# Designing a minibinder against a Parachlamydiaceae HAD family hydrolase

The target is a HAD family hydrolase from Parachlamydiaceae.

Target sequence: MKKKLIIFDCDGVLVDSEYIASRIFSEALLSYGYTISTEESIKRFTGVNEHDARQMILNEASINIPENYWALEQPKLHKAYETELTSLMLPVLEMLDILELPRCVASNSSRSHVANCLKLSQQSTYFAERAIFTSQQVKKPKPAPDLFLFAASEMGFKPEECIVVEDSATGAQAAVAAGMDVLVFLGGSHASHEWYRSHIAHYGKPIVSSCQELLEAIFQALNSNID

Starting binder sequence: MDAMFEFIERLAEKGRLKKAFFLILILFVIFEADGSFRRDSFSRIYGGFEFNPDMDEEDIREMIRLLRENPDEFVDYLERYLR

Computed backbone of the complex, before any changes:
């Protein structure tokens, strides 16, 4: 199959944002009396929505976390991103730019969040404005296939022509449901732990742990195009 | 790494020498950084090296060989060749 489009998730793939968010989250929980380290919060709450996380904490510790707690923490989170957010994908994006290979972003986050992350990480120039897609544009977010199918369609490519780069079980499920190849990228600081690798390995999809490994996988696919 | 070098060699065989050259330079930066990227990593490429239009396929293969086997000589080769 000819590969013609690379579809990137944003958080944990383009930017090293998930550890920062988890730290702010664990600090917020401490302010309500619930003690948890950043690493343990990632382990426990990754993939868990806000309502379910609050219920888990209530059941475990009898601590009632306010429904609006995360909205209250957004200014602190944004300030942390301004000083701490780093890129994960610059060398890959630079090589794709030289190759003139189409790429886009597909994220469950808001457009403003994605745009801000790209700006802060100096990766905005690698993506046209029309190449940023978010779940607000589709009926169902990841793990449903809707967002990836929409992104491929808007970019003018068939699902079998796409490679998705994701860091999460939810994103990998969405790519499979869309009929797309997926490379699971574990180069983000949130994904550096063996328990995270073990969790994601159950999905049986190719794992790459660095930009070098990701590039090798991409070039393997591109070499197949040349025949 | 083998797939990356294979792709670059195929570009050179097809006459896409400028593209092959810059892909090799990006790989050099990736290898030199040893997984540690800074915001100015790419300015070293675009501020320091120029494509030589007299370059041929064998020059690309030699650059790949040097990058693979002796990166210290890689820069010396570029500076002598690219004048």
């Amino acid at each position: 199959m000819k590969k013609k489009l690379i579809i990137f998730d944003c958080d944990g793939v383009l930017v090293d944002s998930e550890y920062i968010a988890s730290r702010i989250f664990s600090e917020a929980l401490l302010s309500y009396g619930y003690t948890i380290s950043t690493e343990e919060s990632i382990k426990r709450f990754t993939g868990v929505n806000e309502h379910d996380a609050r219920q888990m904490i209530l059941n475990e510790a009898s601590i009632n976390i306010p429904e609006n707690y995360w909205a209250l923490e957004q200014p602190k989170l944004h300030k942390a991103y301004e000083t701490e957010l780093t890129s994960l994908m610059l060398p890959v994006l630079e090589m794709l730019d030289i190759l003139e290979l189409p790429r886009c972003v597909a994220s469950n986050s808001s457009r403003s969040h994605v745009a801000n992350c790209l700006k802060l990480s100096q990766q905005s120039t690698y993506f046209a404005e029309r190449a940023i897609f978010t779940s607000q544009q589709v009926k169902k977010p990841k793990p449903a296939p809707d967002l990836f199918l929409f992104a491929a369609s808007e970019m003018g490519f068939k699902p079998e022509e796409c490679i998705v780069v994701e860091d999460s079980a939810t994103g990998a499920q969405a790519a499979v449901a869309a009929g797309m190849d997926v490379l699971v990228f574990l180069g983000g600081s949130h994904a550096s732990h063996e328990w995270y690798r073990s969790h994601i390995a159950h999905y049986g999809k190719p794992i790459v742990s660095s930009c070098q490994e990701l590039l090798e996988a991409i070039f393997q696919a591109l070499n197949s195009n040349i025949d | 790494m083998d797939a990356m070098f294979e792709f670059i060699e195929r570009l050179a065989e097809k006459g896409r020498l400028k593209k092959a050259f810059f892909l090799i330079l990006i790989l050099f930066v990736i290898f030199e950084a040893d997984g540690s990227f800074r915001r100015d990593s790419f300015s070293r490429i675009y501020g320091g090296f120029e494509f030589n239009p007299d370059m041929d396929e064998e020059d690309i293969r030699e650059m790949i060989r040097l990058l693979r086997e002796n990166p210290d000589e890689f820069v010396d080769y570029l500076e002598r060749y690219l004048r």

All structures and binding effects here are computational predictions, not measurements.

## 1. I30T

The starting design is our first reference. Its Ile30, on helix 2, rests against the target's Pro91. With I30T, the binder is predicted to bind about as avidly as the reference.

Threonine only grazes Pro91, and binder Tyr46 loses its hydrogen bond to target Glu94. This design seems able to absorb those losses, but the mutation is not kept.

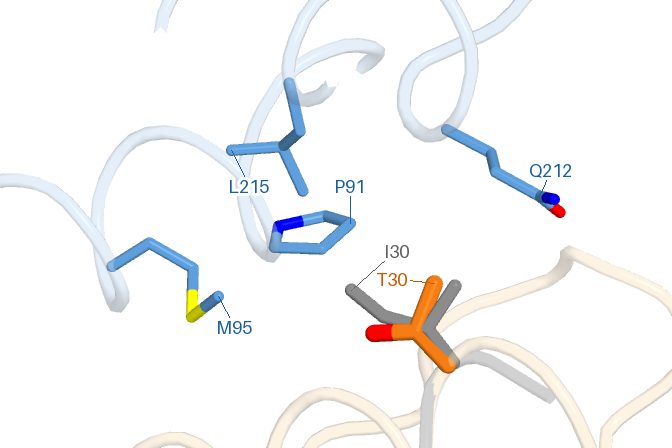
I30T, with the old side chain in gray, the new one in orange, and target Pro91, Met95, Gln212 and Leu215 in blue. Only one of the repeated predictions is pictured each time, with dashes for its possible hydrogen bonds; the text follows the consensus of the predictions, so the two can differ.

## 2. I26V

A turn earlier, binder Ile26 contacts target Glu94, Met95 and Ile98. With I26V, computed affinity stays roughly put.

Valine, one carbon smaller, keeps only Met95. It is still branched and hydrophobic, which may be enough in this setting. The reference is unchanged.

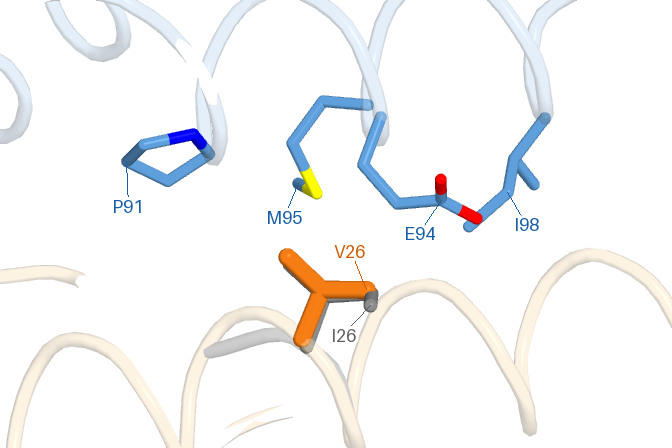
I26V beside target Pro91, Glu94, Met95 and Ile98.

## 3. L23V

Binder Leu23, also on helix 2, sits on a hydrophobic patch formed by target Met95, Ile98 and Leu99. With L23V in place, the prediction is much the same binding.

The shorter valine reaches only Met95, so full coverage of the patch from this position appears dispensable. Leucine stays.

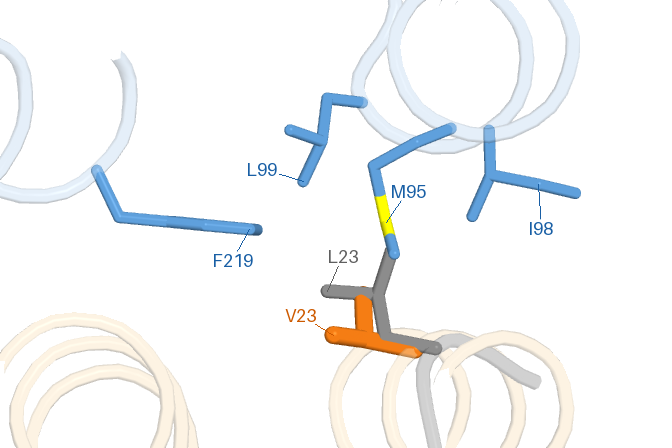
L23V with target Met95, Ile98, Leu99 and Phe219.

## 4. L23F

L23F puts an aromatic ring where leucine meets that same patch. This variant is expected to bind about as avidly as the reference.

Phenylalanine keeps target Met95 and Leu99 and trades Ile98 for Phe219. On binder helix 1, Glu6 gains a hydrogen bond to target Asn223 while Arg10 loses its own. The gains and losses plausibly cancel, and the reference stands.

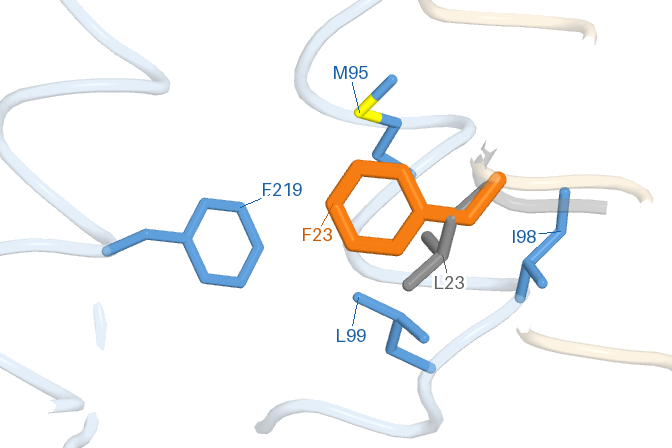
L23F among target Met95, Ile98, Leu99 and Phe219.

## 5. L23W

L23W replaces the leucine contacting target Met95, Ile98 and Leu99 with tryptophan. Predicted affinity falls sharply.

No reliable bound arrangement emerges, so there are no new contacts to interpret. Since valine and phenylalanine are tolerated, the likely problem is that the double ring exceeds the available space. The mutation is dropped.

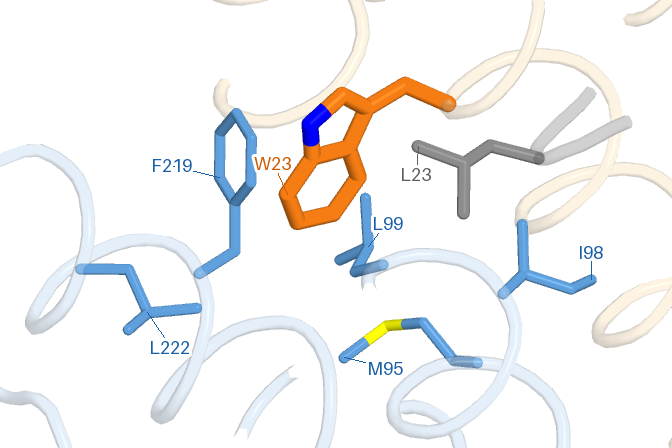
L23W with target Met95, Ile98, Leu99, Phe219 and Leu222.

## 6. L27M

Binder Leu27, on helix 2, leans on target Met95. With L27M in place, modelled binding is essentially the same.

Methionine touches the same partner, suggesting that either hydrophobic side chain can do this job. Leu27 remains in the reference.

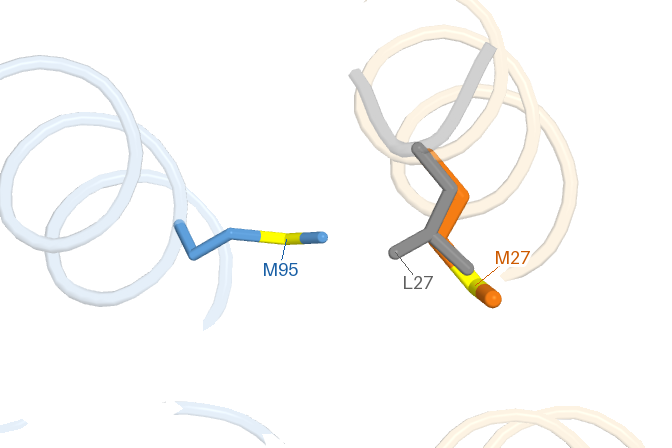
L27M next to target Met95.

## 7. M4T

Near the start of helix 1, binder Met4 lies against target Leu215 and Phe219, and its backbone hydrogen-bonds to target Glu216. The binder with M4T is predicted to bind far more avidly than the reference.

Threonine gives up Leu215 but retains Phe219 and the backbone bond, and its hydroxyl adds a hydrogen bond to Glu216. Binder Met1 loses its backbone bond to that glutamate. A carboxylate suits the free amide groups at a helix's start, and a short hydroxyl side chain probably reinforces this arrangement. M4T becomes the reference.

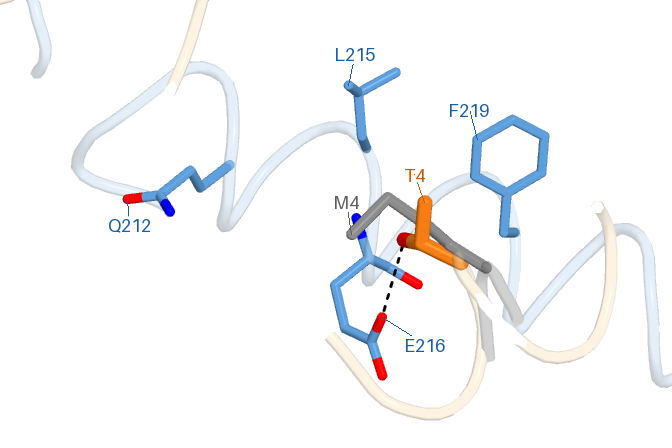
M4T with target Gln212, Leu215, Glu216 and Phe219.

## 8. L23Y

On the M4T background, L23Y puts tyrosine in place of the leucine touching target Met95, Ile98 and Leu99. Affinity is expected to decrease steeply.

The binder cannot be placed on the target with any certainty. Tyrosine differs from the previously tolerated phenylalanine by just a hydroxyl, which may crowd the patch or end up buried without a partner. Leu23 is retained.

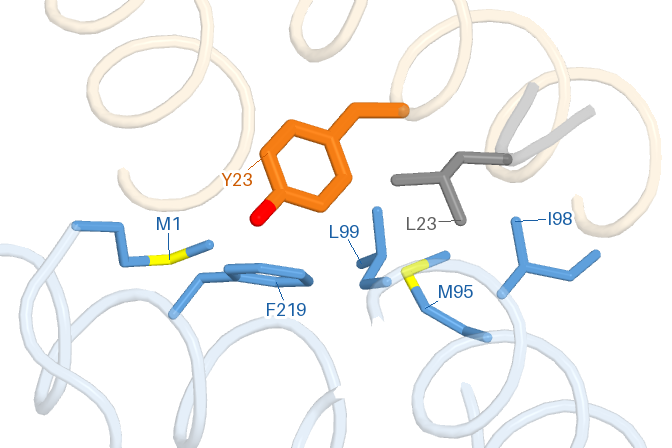
L23Y near target Met95, Ile98, Leu99 and Phe219.

## 9. F7M

Binder Phe7, on helix 1, contacts target Leu99, Phe219, Leu222 and Asn223. With F7M in place, predicted binding is about level with the reference.

Methionine holds on to Leu99 and Phe219 and exchanges the others for target Ile226. The position seems to need hydrophobic bulk more than a ring specifically. F7M is not carried forward.

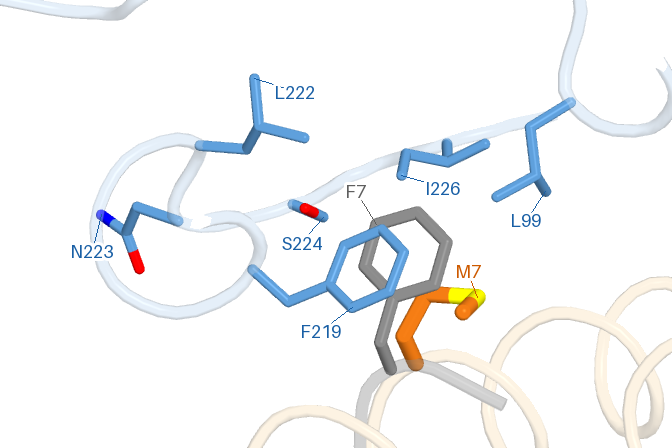
F7M with target Leu99, Phe219, Leu222, Asn223 and Ile226.

## 10. F22Q

Binder Phe22, on helix 2, only brushes target Ile98. The F22Q variant is expected to bind more avidly than the reference.

Glutamine settles against Ile98, while binder Phe7 loses contact with target Leu222. At what looks like the interface rim, glutamine's methylene groups may cover the isoleucine while its amide faces water, sparing the binder an exposed ring. The reference is now M4T/F22Q.

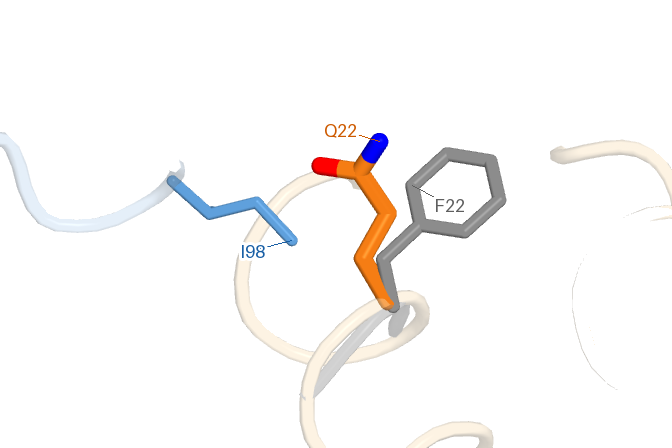
F22Q beside target Ile98.

## 11. I26V on M4T/F22Q

In this reference, binder Ile26 contacts target Pro91, Glu94 and Met95. With I26V, computed affinity decreases.

Valine keeps the same partners, so the local contacts do not explain the drop. Farther away, binder Ile30 loses target Cys211, and binder Phe37 loses its packing and backbone-to-backbone pairing with target Ser87, though a different hydrogen bond to it forms. A subtle shift in seating may be responsible. Ile26 stays, and the contrast with variant 2 shows that tolerance can depend on the background.

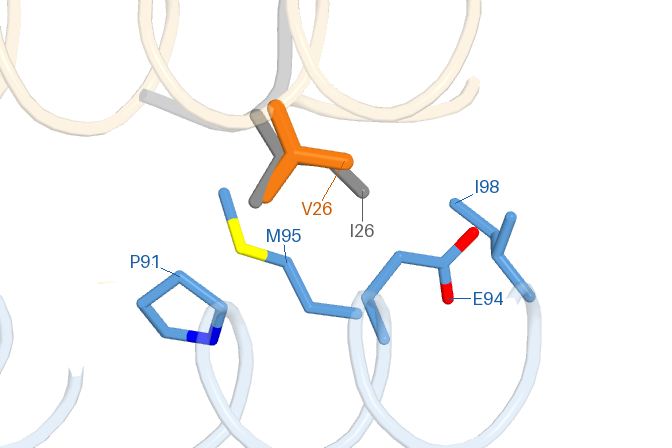
I26V with target Pro91, Glu94, Met95 and Ile98.

## 12. G35P

Binder Gly35, in the loop after helix 2, makes only glancing contact with target Ser87 and Leu88. With G35P in place, the binder is predicted to bind less well.

Proline finds no lasting contact, and nearby binder Phe37 no longer lies against target Ser87 and Leu90. Its ring restricts the backbone and probably disturbs the loop shape that presents Phe37. Glycine is kept.

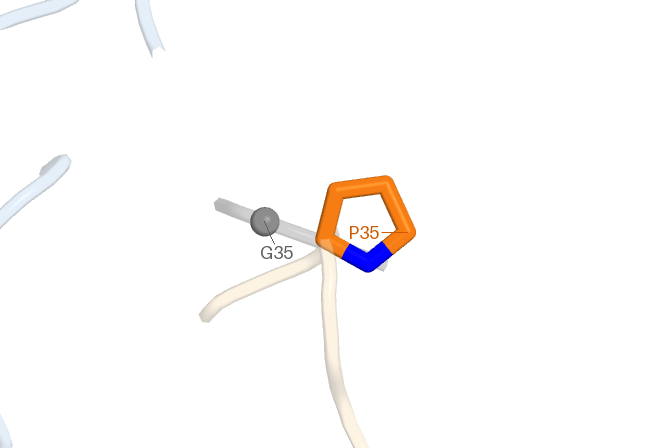
G35P, with no target residue close enough to be drawn.

## 13. I30M

Binder Ile30 now sits against target Pro91, Cys211 and Gln212. The I30M variant is expected to bind less avidly than the reference.

Methionine keeps those partners and adds target Leu215. However, binder Phe37 loses packing against target Ser87 and Cys211, and binder Tyr46 loses its hydrogen bond to target Glu94. The smaller threonine was tolerated on the starting design despite losing that same bond, so the longer chain may be crowding Phe37. The reference keeps Ile30.

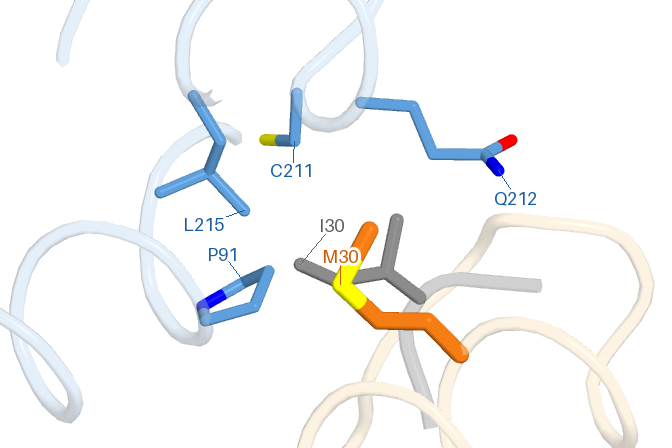
I30M among target Pro91, Cys211, Gln212 and Leu215.

## 14. F37S

From the binder's loop, Phe37 nestles among target Ser87, Leu88, Leu90, Pro91 and Cys211, and its backbone hydrogen-bonds to that of Ser87. With F37S, modelled affinity goes down.

Serine makes no persistent contact, and binder Arg39 loses its hydrogen bonds to target Tyr126 and the backbone of Gln122. The ring likely anchors this whole stretch, which a small polar side chain cannot do. Phe37 stays.

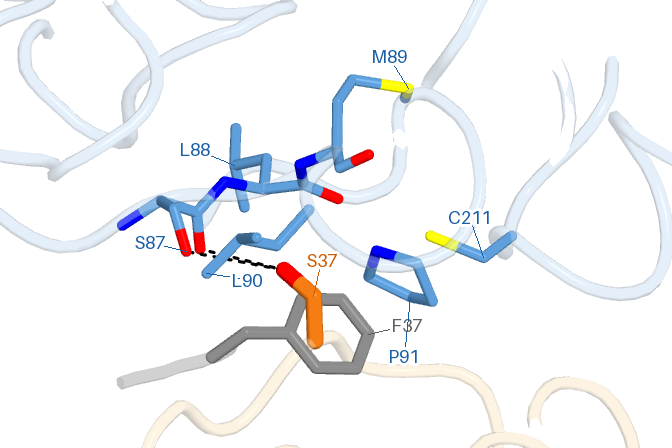
F37S with target Ser87, Leu88, Met89, Leu90, Pro91 and Cys211.

## 15. R38M

The next residue in the binder's loop, Arg38, scarcely reaches target Leu90. With R38M in place, expected binding is about the same.

Methionine rests against target Thr86, apparently too peripheral a contact to matter. The mutation is not adopted.

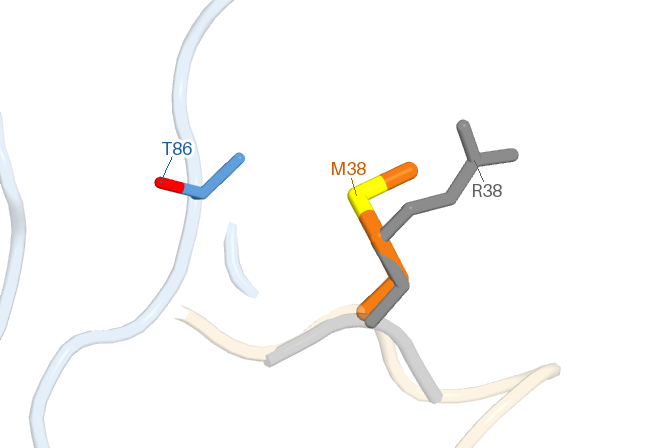
R38M next to target Thr86.

## The resulting design

The best design overall is M4T/F22Q, predicted to bind far better than the starting design, with a confidently modelled interface.

Final binder sequence: MDATFEFIERLAEKGRLKKAFQLILILFVIFEADGSFRRDSFSRIYGGFEFNPDMDEEDIREMIRLLRENPDEFVDYLERYLR

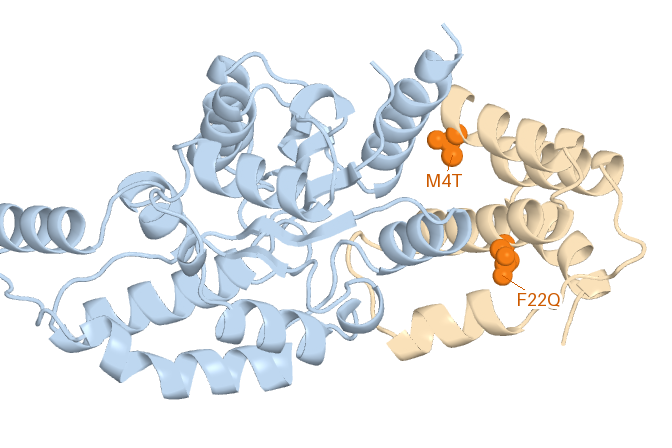
The whole final complex, with the target in pale blue, the binder in pale orange and the M4T/F22Q side chains as orange spheres.

## What this target wants from a binder

On binder helix 1, the predictions favor backbone hydrogen bonds from positions 2 to 4 to target Glu216, reinforced by threonine at 4. Position 7 suits a sizeable hydrophobic residue, phenylalanine or methionine, against target Leu99 and Phe219.

On helix 2, they favor medium-sized hydrophobic side chains at 23, 26, 27 and 30, covering the target helix that carries Pro91, Met95 and Leu99, with glutamine at 22 beside target Ile98. Position 23 accepts valine, leucine or phenylalanine, but tryptophan and tyrosine carry the largest predicted penalties. In the final background, isoleucine is preferred to valine at 26 and to methionine at 30.

On helix 3, binder Arg39 hydrogen-bonds to target Gln122 and Tyr126, while binder Phe42 and Tyr46 meet target Glu94, though no variant tests alternatives there. In the preceding loop, the predictions favor flexible Gly35 and aromatic Phe37, with more freedom at 38. They argue against stiffening that loop with proline at 35 or trading its ring for a small polar side chain.